# Shaping an antibody Fv against a bacterial DUF3630 family protein

The surface this antibody Fv covers on its target, a bacterial DUF3630 family protein, is a set of β-strands bordered by a helix and several loops. Acidic side chains lie scattered across it, among aromatic residues and small ones such as glycine. All structures here are computed, and every effect on binding is predicted from those models rather than measured.

Target sequence: MYVELEVDQEFAAICKQIKEENKSEAEWRLIESDSMFQTENYEGGFDATEMEFCFSYYDAAGREYWFQLPLAQVQEIAAGKSLKLYLREAEK

Starting Fv: VH: QVQLQQSGSELVRPGASVKLSCKASGYSLTLQFIHWVKQRPGQGLEWIGTIFAFNGKTYYDEKFKNKATLTVDTSSSTAFMQLSSLTSEDSAVYFCTRRRLAPPGFKRYLYWGQGTLVTVSA VL: QAVVTQESALTTSPGETVTLTCRSSTGAVADRYSVNWVQEKPDHFFTGLIGDTNYRLPGVPARFSGSLIGHKAALTITGAQTEDESVYFCALALKLLIVFGGGTKLTVL

Folding the sequences together gives this model.
């Protein structure tokens, strides 16, 4: 089951920073466990097993949700495309 | 791989100031929270404060609000902590630390710098 | 602010199983926090052991495990060794702050 979230300015800033690093997926793979991007409500990094960026979103109640995006979608969001995120509730 | 490399030991006199550094290597500090921690033998660990490197916003424990000043230089990927008006109570090891995300499974854990010893000698 | 409480000291023997606990004054430790366990090594080195309650960090010996026991976090050492004699800290981490327990001194005799 997924929760939908519109891309906001906070998450777009993460995507812009990732794009400015100007790294390929292969280069991101080399820094997997250390590629951490954090804002007030988001955090994430590159998952070399899935070859995608993995993120947490925290809602106002503090509930954690997970979503994943390939590098290409991160770049689209950084370029200003309006996308929906499909979040799943974090398993505890 | 990202590492947190802290500056070397400091021997300083009472009343002086010292500025400690914490350099991230491997990628930019821009979207990270860096925490600073004090460790005195027998006194445990104390959280000093946190800085968000993107905008320089700082959060301090009340005990350290007039002792520590956190800054960041994003161009060098280095976080700094200045300790002012040093006394013997400030003799300690100081750590920088950050949260890391461990895919798969989105596990979060603290990653620690190696620590900097500050000795305040009368 | 939450107060994080750990046993001040525990004594065990080589080969025994020992459990260290960590509790918060404000309720269940895992509900709001990333629960971390760290070991103080000689010469003021810290070694991370456990993150996010039960995630054993790479390179940490399998005898170390993390769990929840009710509303507390627990660090269990199964088959303690003499080199495990040290101080263990519970750290409850949020994005903006960390709350430390007072540390447990483990003696292995």
């Amino acid at each position: 089951m997924y929760v939908e979230l519109e891309v906001d300015q906070e998450f777009a800033a993460i995507c812009k920073q990732i794009k400015e690093e100007n790294k390929s997926e292969a280069e991101w793979r080399l820094i997997e466990s250390d590629s951490m991007f954090q804002t007030e409500n988001y955090e994430g990094g590159f998952d070399a097993t899935e070859m995608e960026f993995c993120f947490s979103y925290y809602d106002a109640a503090g509930r954690e949700y997970w979503f994943q995006l390939p590098l290409a979608q991160v770049q689209e969001i950084a370029a200003g495309k309006s996308l929906k995120l499909y979040l799943r509730e974090a398993e505890k | 791989q990202v590492q947190l490399q802290q500056s070397g030991s400091e021997l300083v006199r009472p009343g002086a100031s010292v500025k400690l550094s914490c350099k991230a290597s491997g990628y930019s500090l821009t979207l990270q929270f860096i925490h600073w921690v004090k460790q005195r033998p027998g006194q445990g660990l104390e959280w000093i404060g946190t800085i968000f490197a993107f905008n320089g916003k700082t959060y301090y424990d009340e005990k350290f609000k007039n002792k520590a000043t956190l800054t960041v230089d994003t161009s060098s990927s280095t976080a700094f902590m200045q300790l002012s008006s040093l006394t013997s109570e400030d003799s300690a090891v100081y750590f920088c630390t950050r949260r890391r995300l461990a895919p798969p499974g989105f596990k979060r854990y603290l990653y620690w710098g190696q620590g900097t010893l500050v000795t305040v000698s009368a | 602010q939450a107060v994080v409480t750990q046993e001040s000291a525990l004594t065990t023997s080589p080969g025994e199983t020992v459990t260290l606990t960590c509790r918060s004054s404000t309720g269940a430790v895992a509900d709001r926090y990333s629960v971390n366990w760290v070991q103080e090594k000689p010469d003021h080195f810290f070694t991370g052991l456990i993150g996010d309650t039960n995630y054993r960090l790479p390179g940490v010996p399998a005898r170390f495990s993390g769990s929840l026991i009710g509303h507390k976090a627990a660090l269990t050492i199964t088959g303690a060794q003499t080199e495990d004699e040290s101080v263990y800290f519970c750290a409850l981490a949020l994005k903006l702050l960390i709350v430390f327990g007072g540390g447990t001194k483990l003696t292995v005799l």

Numbering runs sequentially along each chain, and binder residues are marked VH or VL. Each step alters the parent sequence, meaning the best design so far. The starting Fv cannot be placed reliably on the target.

## Step 1: VH F52A and F106S

VH F52A in CDR-H2 and F106S in CDR-H3 are together predicted to be harmful. Both remove an aromatic ring, but neither parent nor variant has a dependable pose, so contacts cannot explain the loss. The pair is dropped.

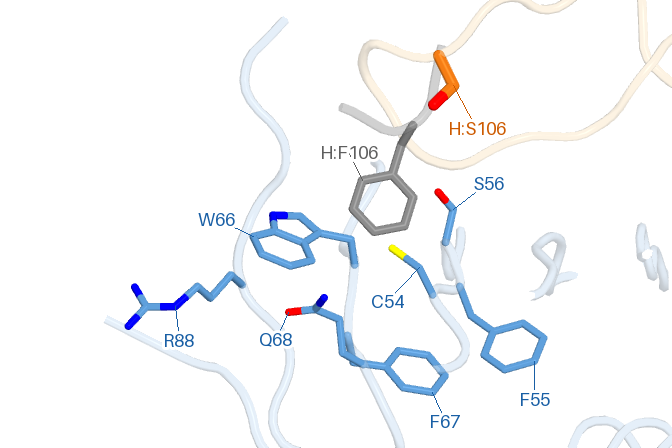
VH F106S, with the old side chain gray, the new one orange and target residues, including Cys54, Phe55, Trp66 and Gln68, blue. The close-ups each come from a single predicted structure, whose polar contacts are dashed; the description keeps to bonds found in a majority of the models.

## Step 2: VH F106E

VH F106E is predicted to weaken binding. A carboxylate may be a poor substitute for a ring facing an acidic target, though the placement is again too uncertain to tell. The starting sequence remains the parent.

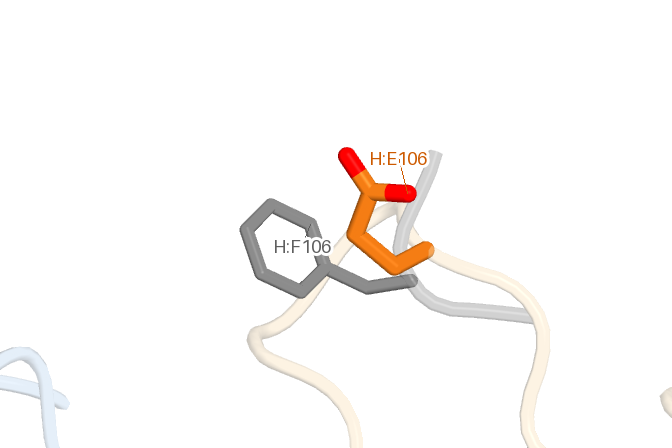
VH F106E, with the old binder overlaid on the new pose and no target residue near enough to draw.

## Step 3: VH L101F and G105I

The CDR-H3 changes VH L101F and G105I are predicted to stabilize the complex, and both are kept. The Fv now takes a defined position, with VH Phe101 lying against target Met36, Gly44, Gly45 and Cys54. Glycines leave a strand's backbone exposed, which plausibly suits a flat ring. VH Ile105 makes no lasting contact, but this step alone cannot divide the credit.

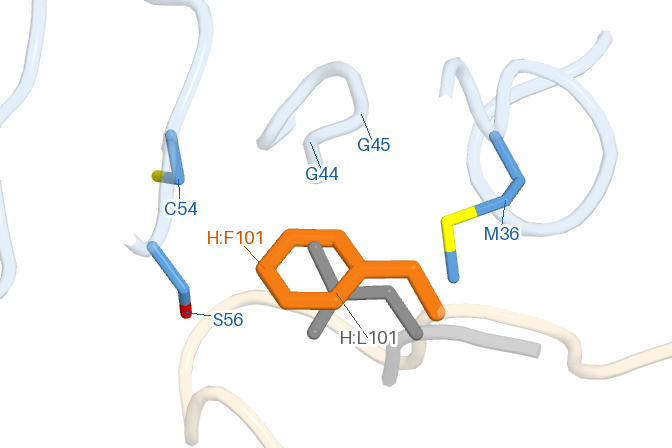
VH L101F beside target Met36, Gly44, Gly45 and Cys54.

## Step 4: VH P104Y and R108S

Pairing VH P104Y with R108S in CDR-H3 gives a predicted loss. In the parent, VH Pro104 only grazes target Asp47, whereas VH Arg108 forms salt bridges with target Glu43 and Glu64. Losing that charge pairing is a likely cause, although the variant has no reliable placement to inspect. Neither change is kept.

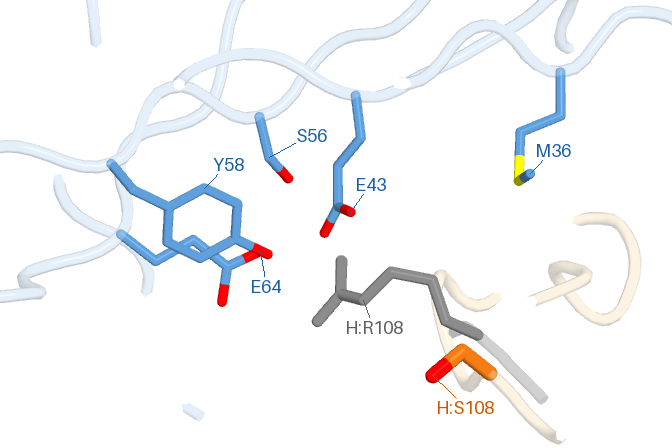
VH R108S with target Glu43, Tyr58 and Glu64.

## Step 5: VH F33N and F52I

VH F33N in CDR-H1 with F52I in CDR-H2 is predicted to be harmless, leaving the score about level. VH Asn33 still rests on target Gln38 and trades a backbone hydrogen bond to that residue for a bond to the target Thr39 backbone. VH Ile52 meets target Thr39 and Glu40, where the ring made only glancing contact, and VH Tyr27 and Phe54 gain packing too. The exchanges seem to balance, and the parent stands.

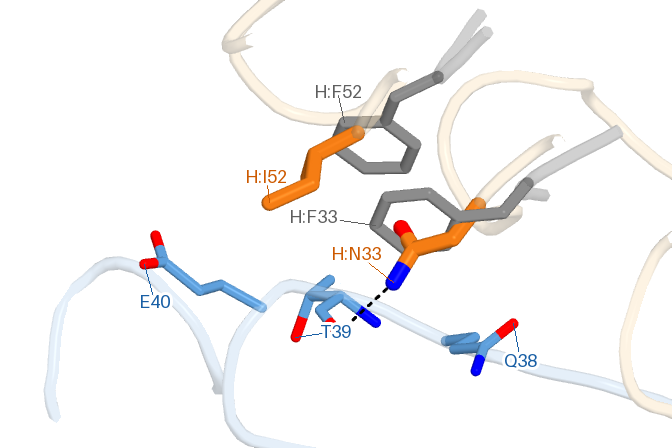
VH F33N and F52I with target Gln38, Thr39 and Glu40.

## Step 6: VH R98Q and P104R

Together, VH R98Q and P104R in CDR-H3 are predicted to strengthen binding, and they enter the parent sequence. VH Gln98 gives up faint contacts with target Asp34 and Met36, while VH Arg104 settles against target Asp47 and Thr49. Positive charge may suit this acidic edge, although no salt bridge appears there. Elsewhere, VH Arg99 gains a backbone hydrogen bond to target Gln38, and VH Arg100 loses its salt bridge to target Asp34. Neither change can be credited alone.

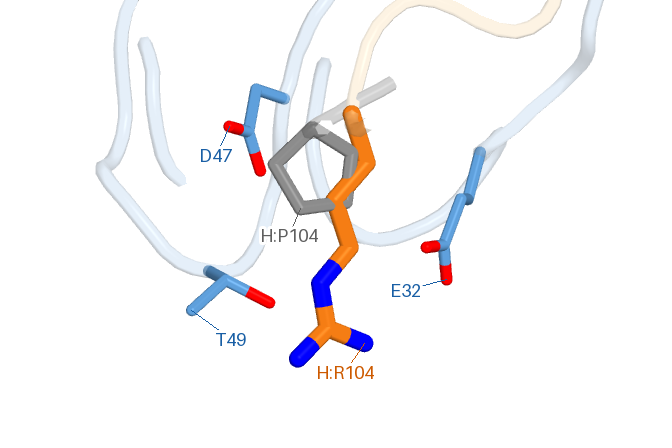
VH P104R near target Glu32, Asp47 and Thr49.

## Step 7: VH F101L

The reversion VH F101L is inferior by the score. Leucine still reaches target Glu43 and Gly44 and adds a backbone hydrogen bond with target Ser35, but it loses target Cys54. This single change supports a role for the ring, probably in spanning the neighbouring strands. VH Phe101 stays.

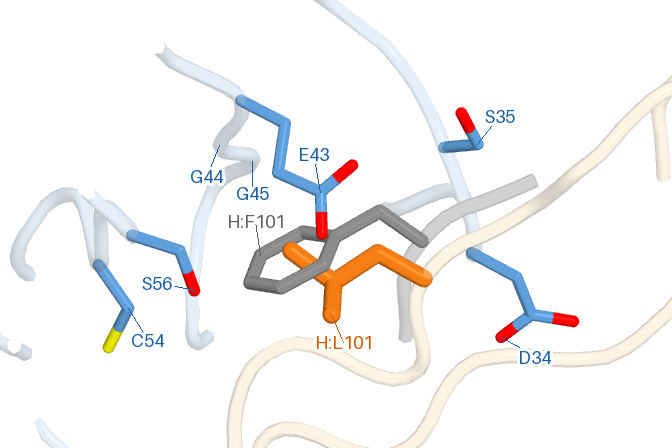
VH F101L among target Ser35, Glu43, Gly44 and Cys54.

## Step 8: VH R99L

VH R99L in CDR-H3 is predicted to be helpful and is carried forward. The backbone hydrogen bond to target Gln38 survives while the salt bridge to target Glu43 disappears, so the contacts do not readily explain the gain. VH Arg108 and VL Lys95 also engage that glutamate, and perhaps another cation costs more in crowding and desolvation than it returns.

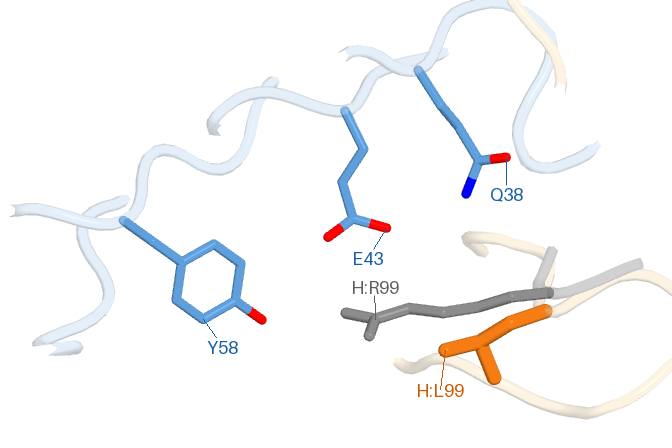
VH R99L with target Gln38, Glu43 and Tyr58.

## Step 9: VH S28E and I105G

VH S28E in CDR-H1, with the reversion VH I105G, is predicted to be neutral. Either residue at VH 28 merely brushes target Gln17 and Glu21, and VH Gly105 just skims target Trp66. VL Lys95 shifts its packing from target Glu43 to Gln38. Both changed positions look peripheral, and the parent is retained.

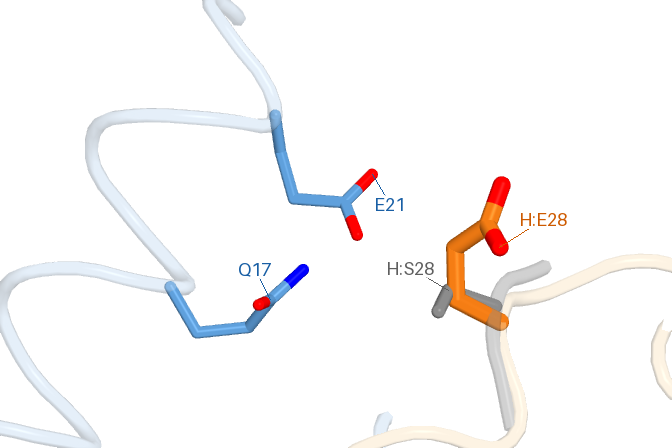
VH S28E beside target Gln17 and Glu21.

## Step 10: VH P103G and VL K95S

VH P103G with VL K95S brings a large predicted loss and is discarded. The parent's VH Pro103 sits against target Asp34, Gly45, Phe46 and Cys54. VL Lys95, in CDR-L3, pairs with target Glu43 and hydrogen-bonds to the backbone of target Thr39, Glu40 and Tyr42. The variant finds no settled position. Glycine may loosen CDR-H3, and serine lacks lysine's reach and charge, so either could be responsible.

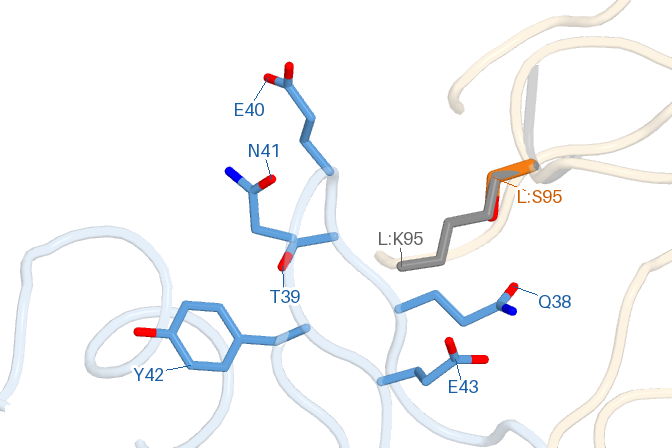
VL K95S, overlaid on the earlier design's pose, with target Gln38 through Glu43.

## Step 11: VH Y109N

VH Y109N in CDR-H3 is predicted to destabilize the complex severely. The tyrosine both leans on target Asp34 and hydrogen-bonds to it, and without it the Fv's placement becomes uncertain. Asparagine can donate a hydrogen bond but is probably too short to make this one. The tyrosine stays.

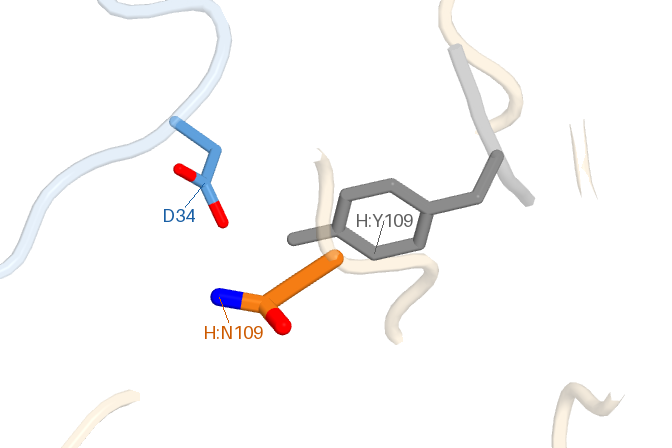
VH Y109N, overlaid on the earlier design's pose, with target Asp34.

## Step 12: VH L99F and Y109F

The combination of VH L99F and Y109F is far inferior by the score and is set aside. Phenylalanine at VH 109 lacks the hydroxyl for bonding to target Asp34, while a ring at VH 99 might disturb the backbone bond to target Gln38. With no trustworthy pose, both remain possibilities.

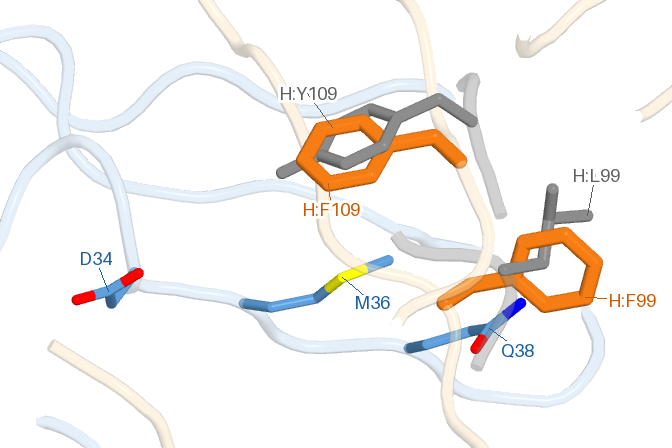
VH L99F and Y109F with target Asp34, Met36 and Gln38.

## Step 13: VH R100V and R108F

VH R100V plus R108F is predicted to weaken binding greatly. In the parent, VH Arg100 hardly reaches target Asp34, but VH Arg108 bridges target Glu43 and Glu64 and hydrogen-bonds to target Tyr58. As in step 4, the pose becomes unreliable, which points toward VH Arg108 without isolating it. Both arginines remain.

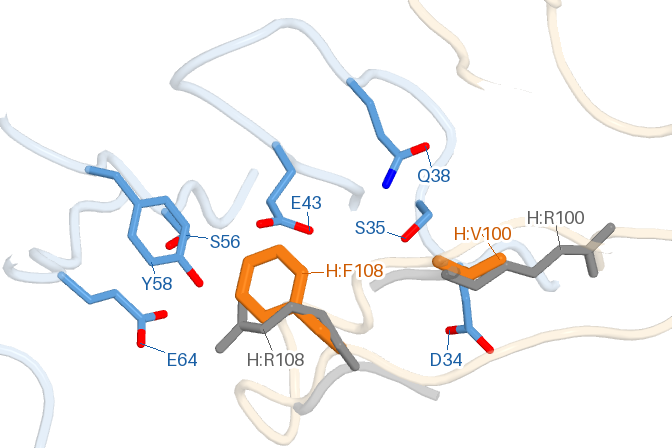
VH R100V and R108F, overlaid on the earlier design's pose, with target Asp34, Glu43, Tyr58 and Glu64.

## Step 14: VH L31I and Y109V

VH L31I in CDR-H1 with Y109V is predicted to be harmful. VH Ile31 keeps the backbone pairing with target Gln38 and the contact with target Gln17, but loses leucine's hydrophobic contacts with target Ile14 and Phe37. VH Val109 no longer holds target Asp34. A new hydrogen bond from VL Arg32 to the target Ala61 backbone apparently fails to compensate, and the parent is unchanged.

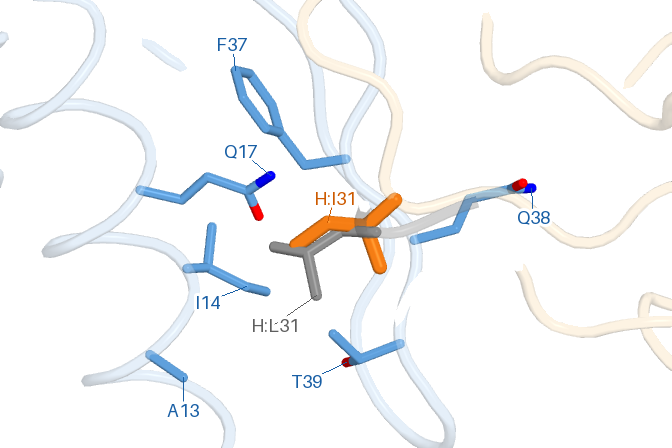
VH L31I with target Ile14, Gln17, Phe37 and Gln38.

## Step 15: VH L31T

On its own, VH L31T is a predicted loss. Threonine adds a hydrogen bond to the target Met36 backbone but, like isoleucine, misses target Ile14 and Phe37. VL Lys95 also loses its salt bridge to target Glu43. Leucine, which stays, seems to reach between helix and strand better than either β-branched residue.

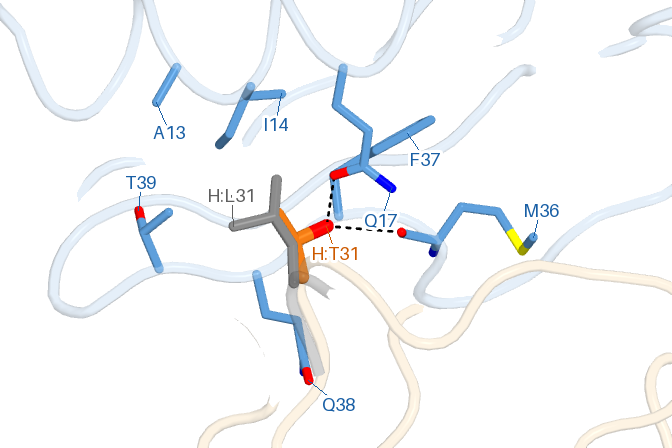
VH L31T with target Ile14, Gln17, Met36 and Phe37.

## Step 16: VH F101N and VL K95H

VH F101N with VL K95H is predicted to destabilize the complex. VH Asn101 replaces ring packing with hydrogen bonds to the backbone of target Asp34 and Phe46. VL His95 offers target Glu43 a hydrogen bond instead of a salt bridge. The pose shifts, so VH Lys57 and Arg100 gain salt bridges while VH Leu31 and Pro103 lose some packing. The new polar contacts seem not to repay what is lost, and neither change is adopted.

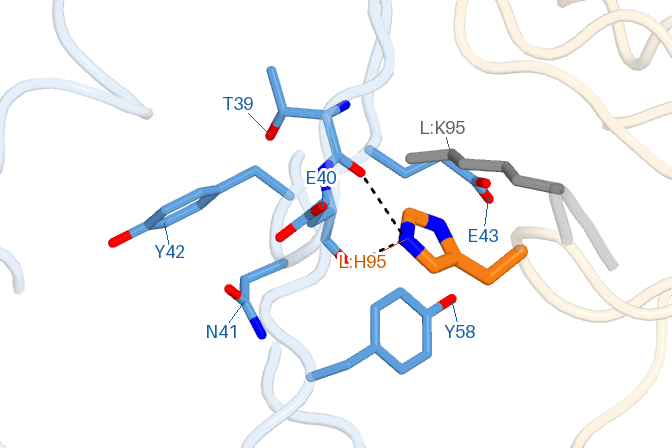
VL K95H, with the old binder overlaid on the new pose, near target Thr39, Glu40, Glu43 and Tyr58.

## Step 17: VH F101V

VH F101V is predicted to be very harmful and is rejected. The Fv can no longer be positioned with confidence. Valine is probably too short to cover target Glu43, Gly44 and Cys54, which fits the milder loss with the longer leucine.

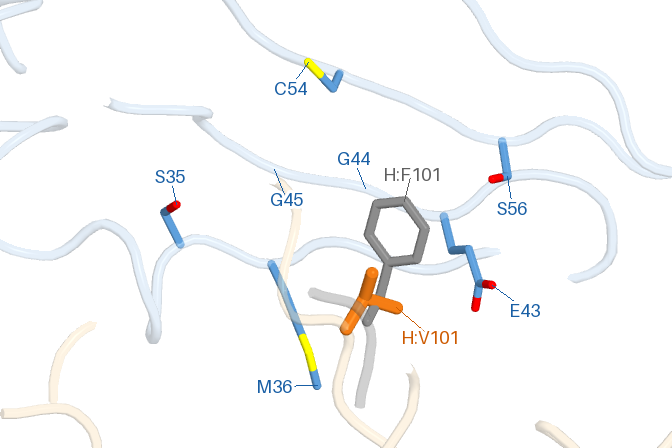
VH F101V among target Glu43, Gly44, Gly45 and Cys54.

## The resulting Fv: VH R98Q, R99L, L101F, P104R and G105I

The best design is the one from step 8, with VL unchanged. It is far superior to the start by the score, and its interface is confidently predicted.

Final Fv: VH: QVQLQQSGSELVRPGASVKLSCKASGYSLTLQFIHWVKQRPGQGLEWIGTIFAFNGKTYYDEKFKNKATLTVDTSSSTAFMQLSSLTSEDSAVYFCTQLRFAPRIFKRYLYWGQGTLVTVSA VL: QAVVTQESALTTSPGETVTLTCRSSTGAVADRYSVNWVQEKPDHFFTGLIGDTNYRLPGVPARFSGSLIGHKAALTITGAQTEDESVYFCALALKLLIVFGGGTKLTVL

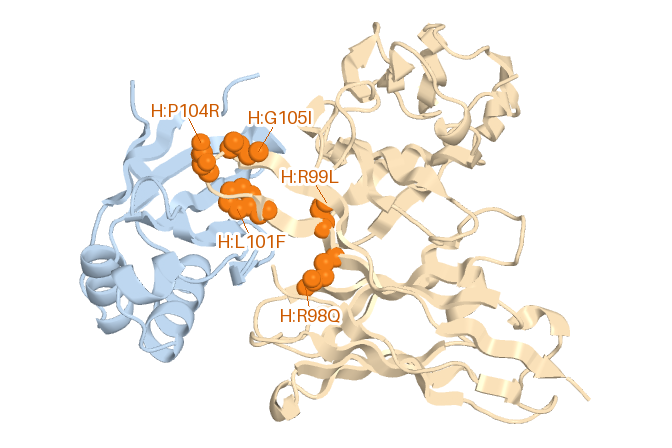
The whole final complex, with the target pale blue, the binder pale orange and side chains that differ from the start as orange spheres.

## What this target wants from a binder

The predictions favor a CDR-H3 that lays nonpolar rings over target Gly44, Gly45 and Cys54. Phenylalanine at VH 101 has the clearest support, with VH Pro103 and Phe106 packing nearby. They also favor tyrosine at VH 109 to bond with target Asp34, and leucine at VH 31 to reach target Ile14 and Phe37.

Around target Glu43, the models prefer long cations at VH 108 and VL 95, although that evidence comes from paired changes. More charge is not always better, since leucine outscores arginine at VH 99. The changes to avoid are smaller side chains at VH 101, β-branching at VH 31, loss of the tyrosine at VH 109, and giving up central hydrophobic packing for extra hydrogen bonds.